Designing a minibinder against MarA

The site on this target, the multiple antibiotic resistance protein MarA from Bacillota, poses a mixed chemical problem. A helix displays leucines and a tyrosine among polar and acidic residues, with a loop at one end and a phenylalanine on another helix nearby. A binder has to cover the hydrophobic surface while accommodating the polar groups around it.

Target sequence, possibly a single domain of the protein: MILRGKDEALCNELLLSLADSYTQTNLYISCKKDSTIIRKAKDMIYCSLENVLRLDDICKELDMSKFQFIRLFKANTGISPYQYFLNCKLELAKQLIEKSKDIYSAVAECGFVDLTHLNKHFKSIYGITAFEYMPHLN

Starting binder, 91 residues: HLRKEAKIIILRVIEFVLSVLDKQQLTPKNIDSIAQQGVNIIFKEKGNPSKTQLKNFKSDLIELLTFLKSFSKKTAKKLLRSSAKDVKKEQ

Folding the sequences together gives this model.
Amino acid sequence: MILRGKDEALCNELLLSLADSYTQTNLYISCKKDSTIIRKAKDMIYCSLENVLRLDDICKELDMSKFQFIRLFKANTGISPYQYFLNCKLELAKQLIEKSKDIYSAVAECGFVDLTHLNKHFKSIYGITAFEYMPHLN
Amino acid sequence: HLRKEAKIIILRVIEFVLSVLDKQQLTPKNIDSIAQQGVNIIFKEKGNPSKTQLKNFKSDLIELLTFLKSFSKKTAKKLLRSSAKDVKKEQ
């Protein structure tokens, strides 16, 4: 099985949360320095929505480690880079479902692992699954 | 830059979970017990952790184990080793 960049990013984010829970450290990093870096990171993430999240490329461009980037991004946006990527993908998937009324195409085109994966995250953001959402489309 | 303490804890968590994966499969039935074992091991040497700290760490460890359960043992180990490599590259 070929690992995807989103899986590596999420694993690192979960490990960072564990370290924070252990140290009880506030991860807040300076907001002034970070706004330009965060905007650039968001733009790079948004350009990658139809593919896998390429954290290595973003980190190389920003000259920082994966853990440093994840910590910085979460401190400035309130969510992890993976969650931001997923939120953007879900909005794209929602638009595709609205146009085509085809959930399976949205899974494939937005790079979700499977339908369960899409529905879990769709519900997390919109309050209902994509299956529950689809019957309400006009 | 990743703090030295955070680096150490991440590597200790990775070692713990790798040892679990060597011995057994993650299931919905065993994740809570495994997470509690992790809490006990990781906090063994930390004096007087708060009840809230232990609860939050256990919750985060359950989330990690649940995520890793969705992969084969081989893939889960590969993810953890990739994270360990990333941590070791931190200055």

In the starting model, binder helices 1 and 3 lie against target Leu14, Leu15, Leu18 and Tyr22, while helix 4 reaches target Leu3, Asn12 and Phe67. All structures and effects on binding described here are computed, and none has been tested by experiment. Each step makes a replacement in the parent, the best design so far, and is compared with it.

Step 1. Glu90Ser is predicted to leave binding about unchanged. Glu90, in the binder's terminal loop, hydrogen bonds to target Ser65 and rests against target Phe67. The shorter serine only grazes Ser65, so these glutamate contacts seem dispensable, at least when a small polar residue takes its place. The parent keeps Glu90.

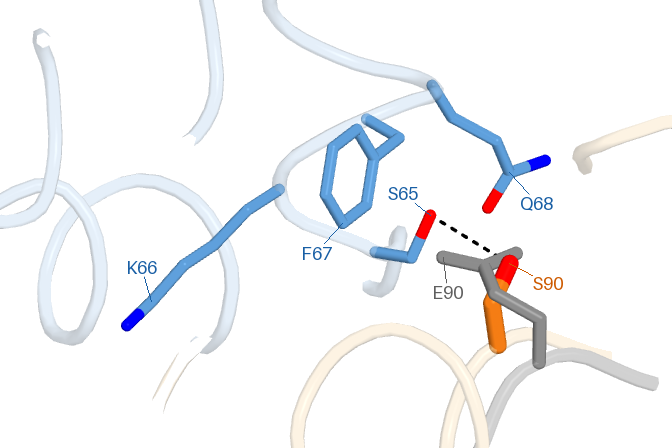
Glu90Ser near target Ser65, Lys66, Phe67 and Gln68, with the old side chain in gray, the new one in orange and target residues in blue. The close-ups each come from a single predicted structure, whose polar contacts are dashed; the text goes by what most predictions agree on, which may be fewer bonds.

Step 2. Leu61Phe ranks level with the parent. Leucine at this helix 3 position packs against target Leu18, and phenylalanine does the same. The ring is accommodated but finds no new partner, which may be why its extra bulk brings no benefit. Leu61 stays.

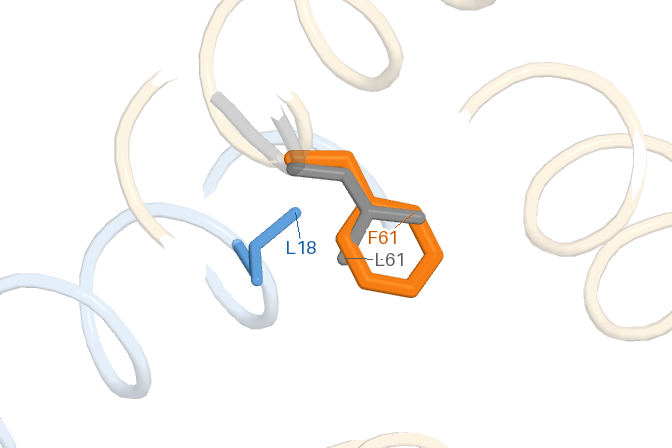
Leu61Phe beside target Leu18.

Step 3. Lys78Trp has little effect on the predicted stability of the complex. The helix 4 lysine lies against target Leu3, and tryptophan keeps that contact while extending to target Glu8. Covering more of the target here is evidently not enough to improve the design, and the replacement is dropped.

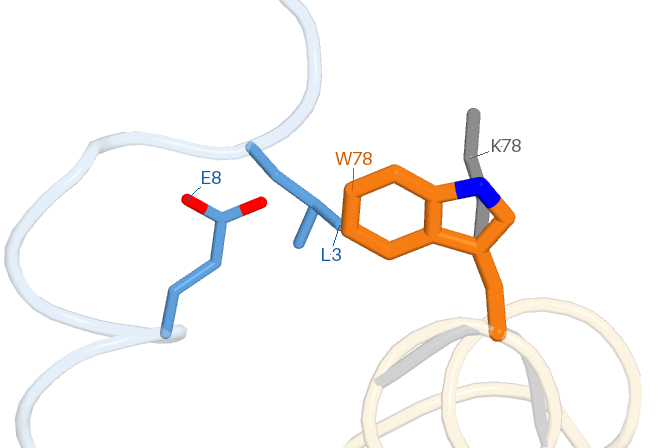
Lys78Trp with target Leu3 and Glu8, the old binder superimposed on the new pose.

Step 4. With Ile9Val, predicted binding holds steady. Both branched side chains pack from helix 1 against target Tyr22, so the methyl group that valine lacks appears unnecessary. Elsewhere, binder Thr75 picks up a contact with target Met1. The starting design remains the parent.

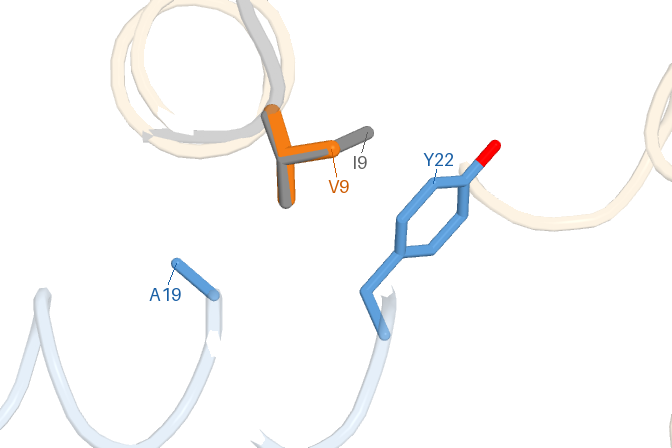
Ile9Val near target Ala19 and Tyr22.

Step 5. Ala6Glu is predicted to boost binding. The helix 1 alanine hardly reaches target Ala19, whereas glutamate packs against it and forms a salt bridge with target Arg71. Binder Arg3 also gains a hydrogen bond to target Thr25, and binder Thr75 meets target Met1. The new carboxylate sits close to the like charge of target Asp20, but the salt bridge and added packing plausibly outweigh that repulsion. This design becomes the parent.

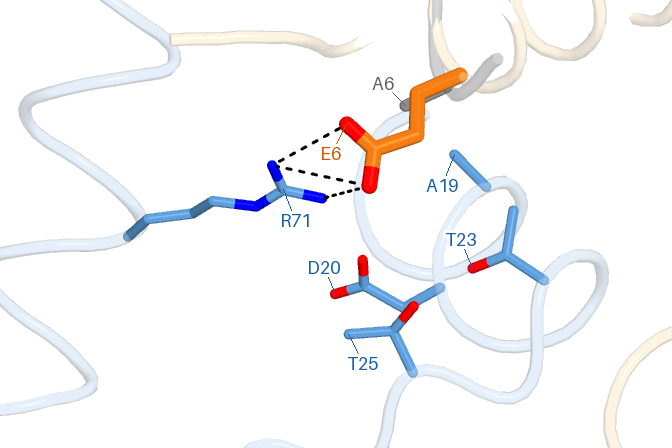
Ala6Glu among target Ala19, Asp20, Thr23, Thr25 and Arg71.

Step 6. Leu79Glu ranks about the same as the new parent. The helix 4 leucine packs on target Leu3, Asp7 and Glu8, while glutamate only brushes Lys6, Asp7, Glu8 and Cys11. Binder Thr75 and Lys78 lose their contacts with target Met1 and Leu3, and binder Asp86 ends up near the like charge of target Glu8. These changes look unfavorable, so the contacts do not explain the even result. Leu79 is retained.

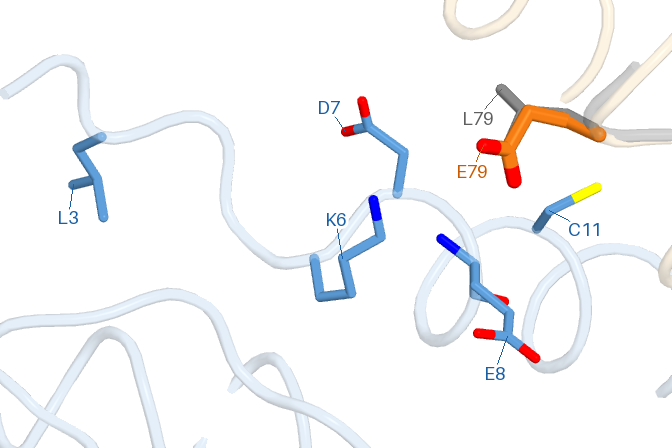
Leu79Glu with target Leu3, Lys6, Asp7, Glu8 and Cys11.

Step 7. Glu90Ala is predicted to destabilize the complex. Alanine gives up the hydrogen bond to target Ser65 and makes only glancing contact with Ser65 and Phe67. The lost bond cannot be the whole explanation, because serine lost it without penalty in step 1, although in a different parent. This loop position may simply prefer a polar side chain. Glu90 stays.

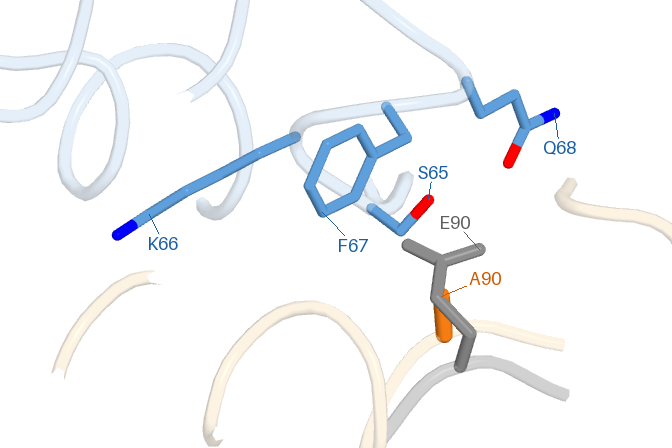
Glu90Ala near target Ser65, Lys66, Phe67 and Gln68.

Step 8. The design carrying Ile10Trp ranks lower. In the parent, this helix 1 isoleucine sits against target Leu15 and Ala19. Tryptophan keeps Leu15, leaves Ala19 and spreads onto target Asn12, Leu16 and Phe67. Other contacts shift too: binder Val13 and Leu64 reach target Leu15 and binder Ser82 bonds to target Glu8, while binder Arg3, Thr75 and Lys78 lose their hold on target Thr25, Met1 and Leu3. The large ring probably forces the interface into a poorer fit despite the new contacts. It is discarded.

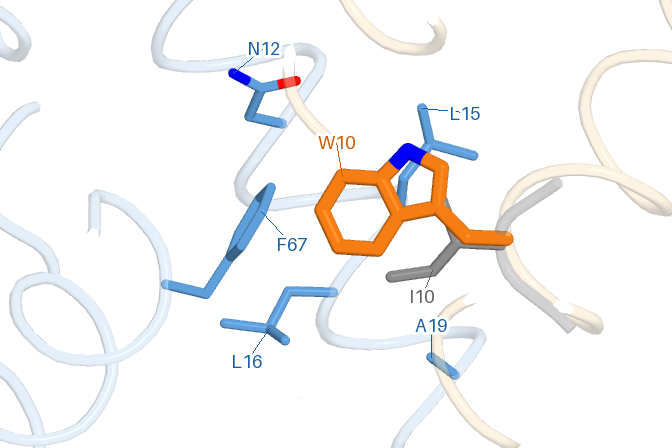
Ile10Trp with target Asn12, Leu15, Leu16, Ala19 and Phe67.

Step 9. Ile10Val makes no appreciable difference to predicted binding. Valine keeps the packing on target Leu15 but falls short of Ala19. Together with step 8, this suggests that the position tolerates a slightly smaller aliphatic side chain more readily than a bulky ring. The parent keeps isoleucine.

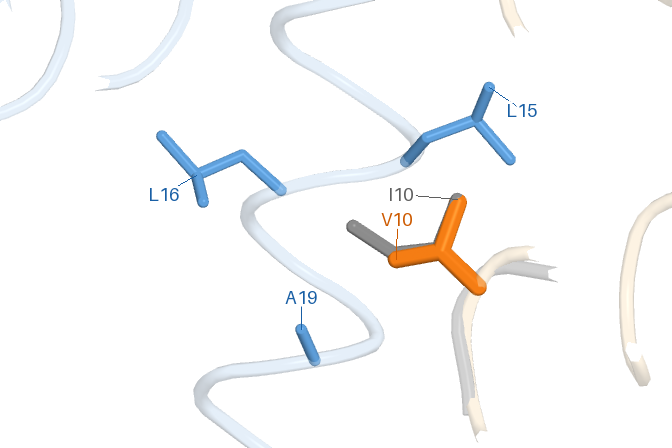
Ile10Val near target Leu15, Leu16 and Ala19.

Step 10. Ser83Ala leaves the ranking essentially where it was. The helix 4 serine hydrogen bonds to target Asn12, whereas alanine has no hydroxyl and only skims target Cys11, Asn12 and Leu15. Binder Asp86 also bonds to Asn12, which may make the serine's contribution easy to spare. Ser83 is retained.

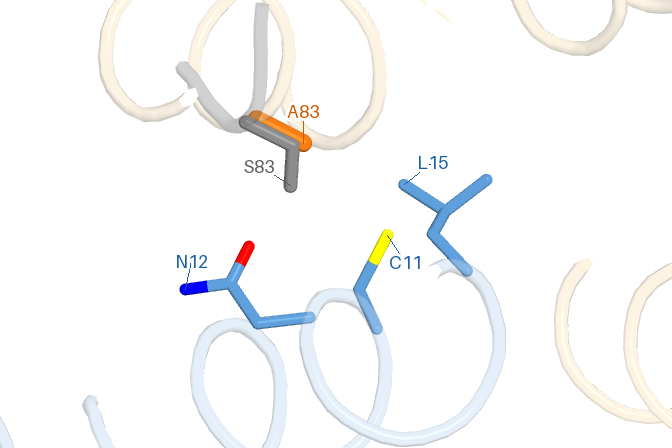
Ser83Ala beside target Cys11, Asn12 and Leu15.

Step 11. Ile14Leu is predicted to neither stabilize nor destabilize the complex. Either isomer packs from helix 1 against target Leu15, so hydrophobic character seems to matter more than where the chain branches. The contact between binder Thr75 and target Met1 disappears, as in several other neutral steps, and is probably of little consequence. The parent is unchanged.

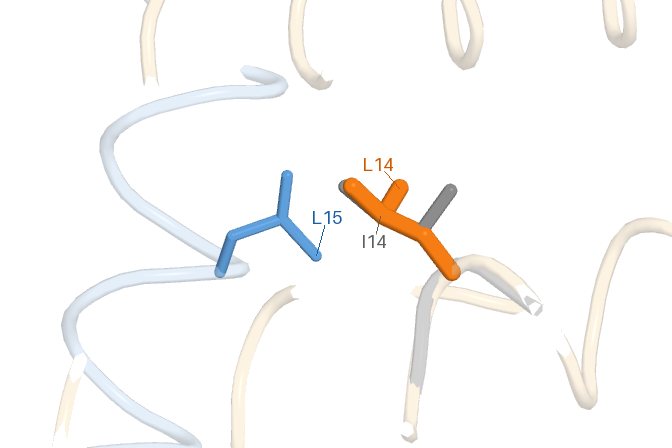
Ile14Leu against target Leu15.

Step 12. Glu5Thr ranks alongside the parent. The helix 1 glutamate lies across target Tyr22 and Thr23, and the shorter threonine reaches only Tyr22. The hydrogen bond from binder Arg3 to target Thr25 and the Thr75 contact with target Met1 are also lost. Both appeared in step 5, so their harmless loss here suggests that Glu6's own contacts account for that gain. Glu5 stays.

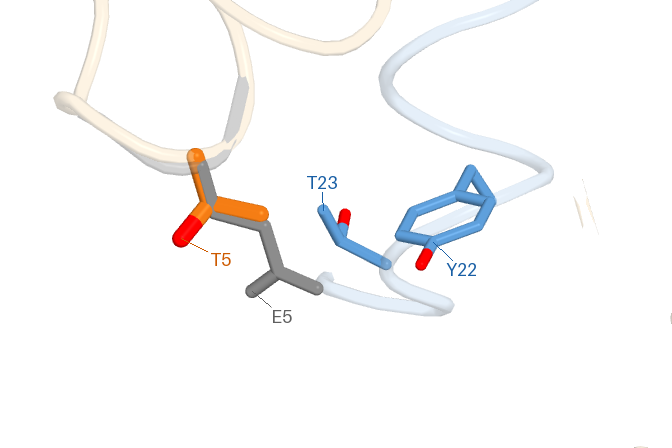
Glu5Thr near target Tyr22 and Thr23.

Step 13. Glu90Leu is predicted to diminish binding. Leucine packs on both target Ser65 and Phe67, and binder Ile10 gains a contact with that phenylalanine, but the hydrogen bond to Ser65 is gone. Both nonpolar replacements at position 90 fare worse, whereas serine was tolerated. A preference for polarity at this probably exposed end of the binder fits all three better than size does. Glu90 is kept.

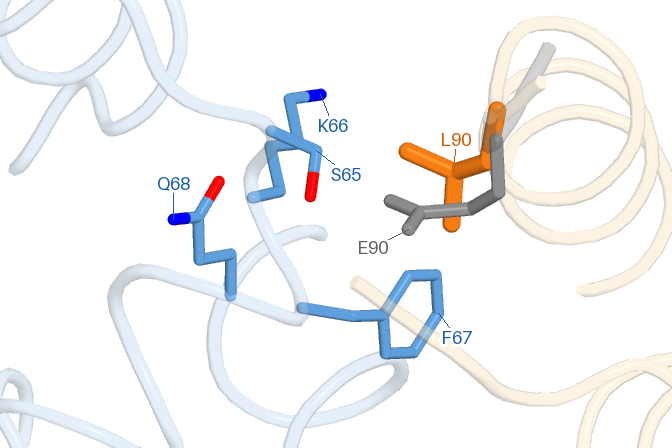
Glu90Leu near target Ser65, Lys66, Phe67 and Gln68.

Step 14. Phe71Tyr is predicted to stabilize the complex. The phenylalanine, in the binder loop after helix 3, merely rests against target Asp7. Tyrosine hydrogen bonds to both the backbone and the side chain of that aspartate, so the added hydroxyl likely suits this polar loop better than a bare ring. Nearby contacts rearrange: binder Ser70 meets target Ile2, and binder Thr75 and Leu79 settle on target Lys6, while helix 4 lets go of target Met1 and Leu3. Tyr71 joins Glu6 in the parent.

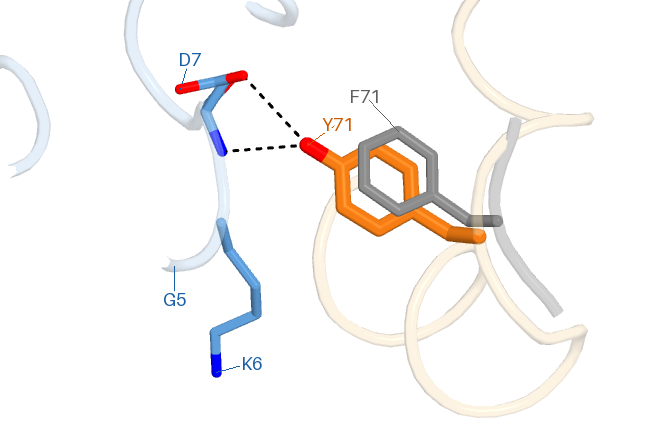
Phe71Tyr with target Gly5, Lys6 and Asp7.

Step 15. Asp60Asn ranks higher than its parent. The helix 3 aspartate packs on target Ser17 and Leu18 and hydrogen bonds to Ser21. Asparagine preserves all of this and adds a hydrogen bond to the backbone of Ser17. An amide can donate to a backbone carbonyl, as a carboxylate cannot, and it should cost less to bury beside a leucine. Binder Ser70 also trades target Ile2 for Met1, bonding to its backbone, and binder Tyr71 packs on Met1, so the gain may not be wholly local. Asn60 is carried forward.

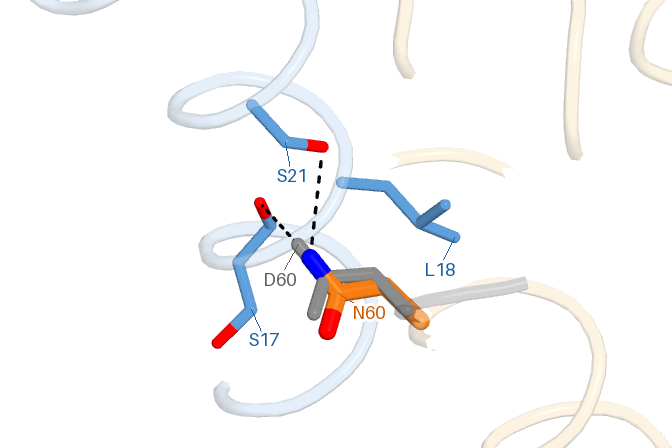
Asp60Asn beside target Ser17, Leu18 and Ser21.

Step 16. With Lys78Met, binding is predicted to diminish. In this parent the helix 4 lysine sits near the like charge of target Lys6, and methionine removes that pairing while making scant contact itself. Binder Tyr71 regains a hydrogen bond to the target Asp7 side chain, but it and binder Ser70 both lose target Met1. That loss may outweigh any relief of repulsion, though the link is uncertain, and tryptophan was tolerated here in an earlier parent. Lys78 stays.

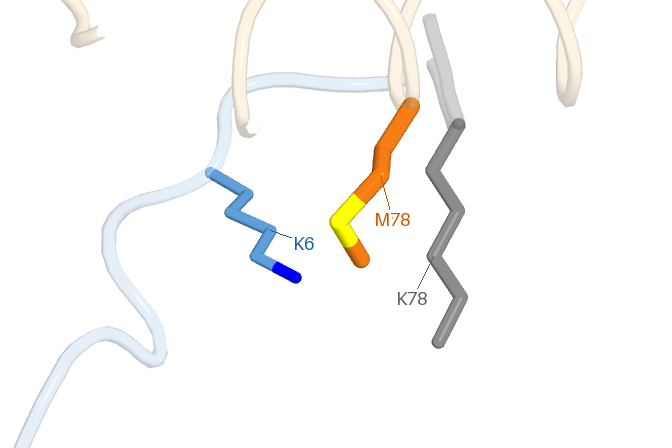
Lys78Met near target Lys6.

The best design is the one from step 15, carrying Ala6Glu + Asp60Asn + Phe71Tyr, and it ranks far higher than the start. Its interface is modeled with confidence, with binder Tyr71 now lying against target Met1 and bonding to the backbone of target Gly5 and Asp7.

Final sequence: HLRKEEKIIILRVIEFVLSVLDKQQLTPKNIDSIAQQGVNIIFKEKGNPSKTQLKNFKSNLIELLTFLKSYSKKTAKKLLRSSAKDVKKEQ

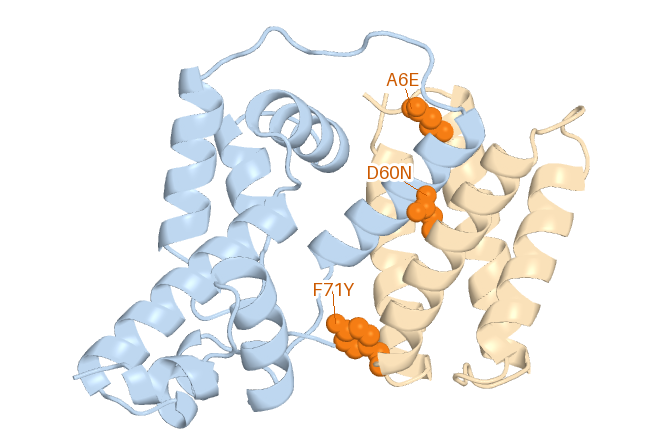
The whole final complex, with the target in pale blue, the binder in pale orange and the side chains that differ from the start as orange spheres.

The predictions favor a hydrophobic core bordered by well-matched polar groups. Binder Ile9, Ile10, Ile14, Phe57, Leu61, Leu64 and Phe67 cover target Leu14, Leu15, Leu18 and Tyr22, supported by binder Ile42 and Phe43. Conservative hydrophobic replacements at positions 9, 10, 14 and 61 are tolerated without gain, and the other core positions were not varied. The predicted gains come from polar partners: an acid at binder position 6 for target Arg71, a neutral amide at 60 for target Ser17 and Ser21, and a hydroxyl-bearing ring at 71 for the target loop around Asp7.

The models argue against tryptophan at binder position 10, nonpolar residues at 90 and methionine in place of Lys78. They also caution against judging a replacement by one contact, since neither adding packing nor removing a like-charge pair reliably improves predicted binding at this site.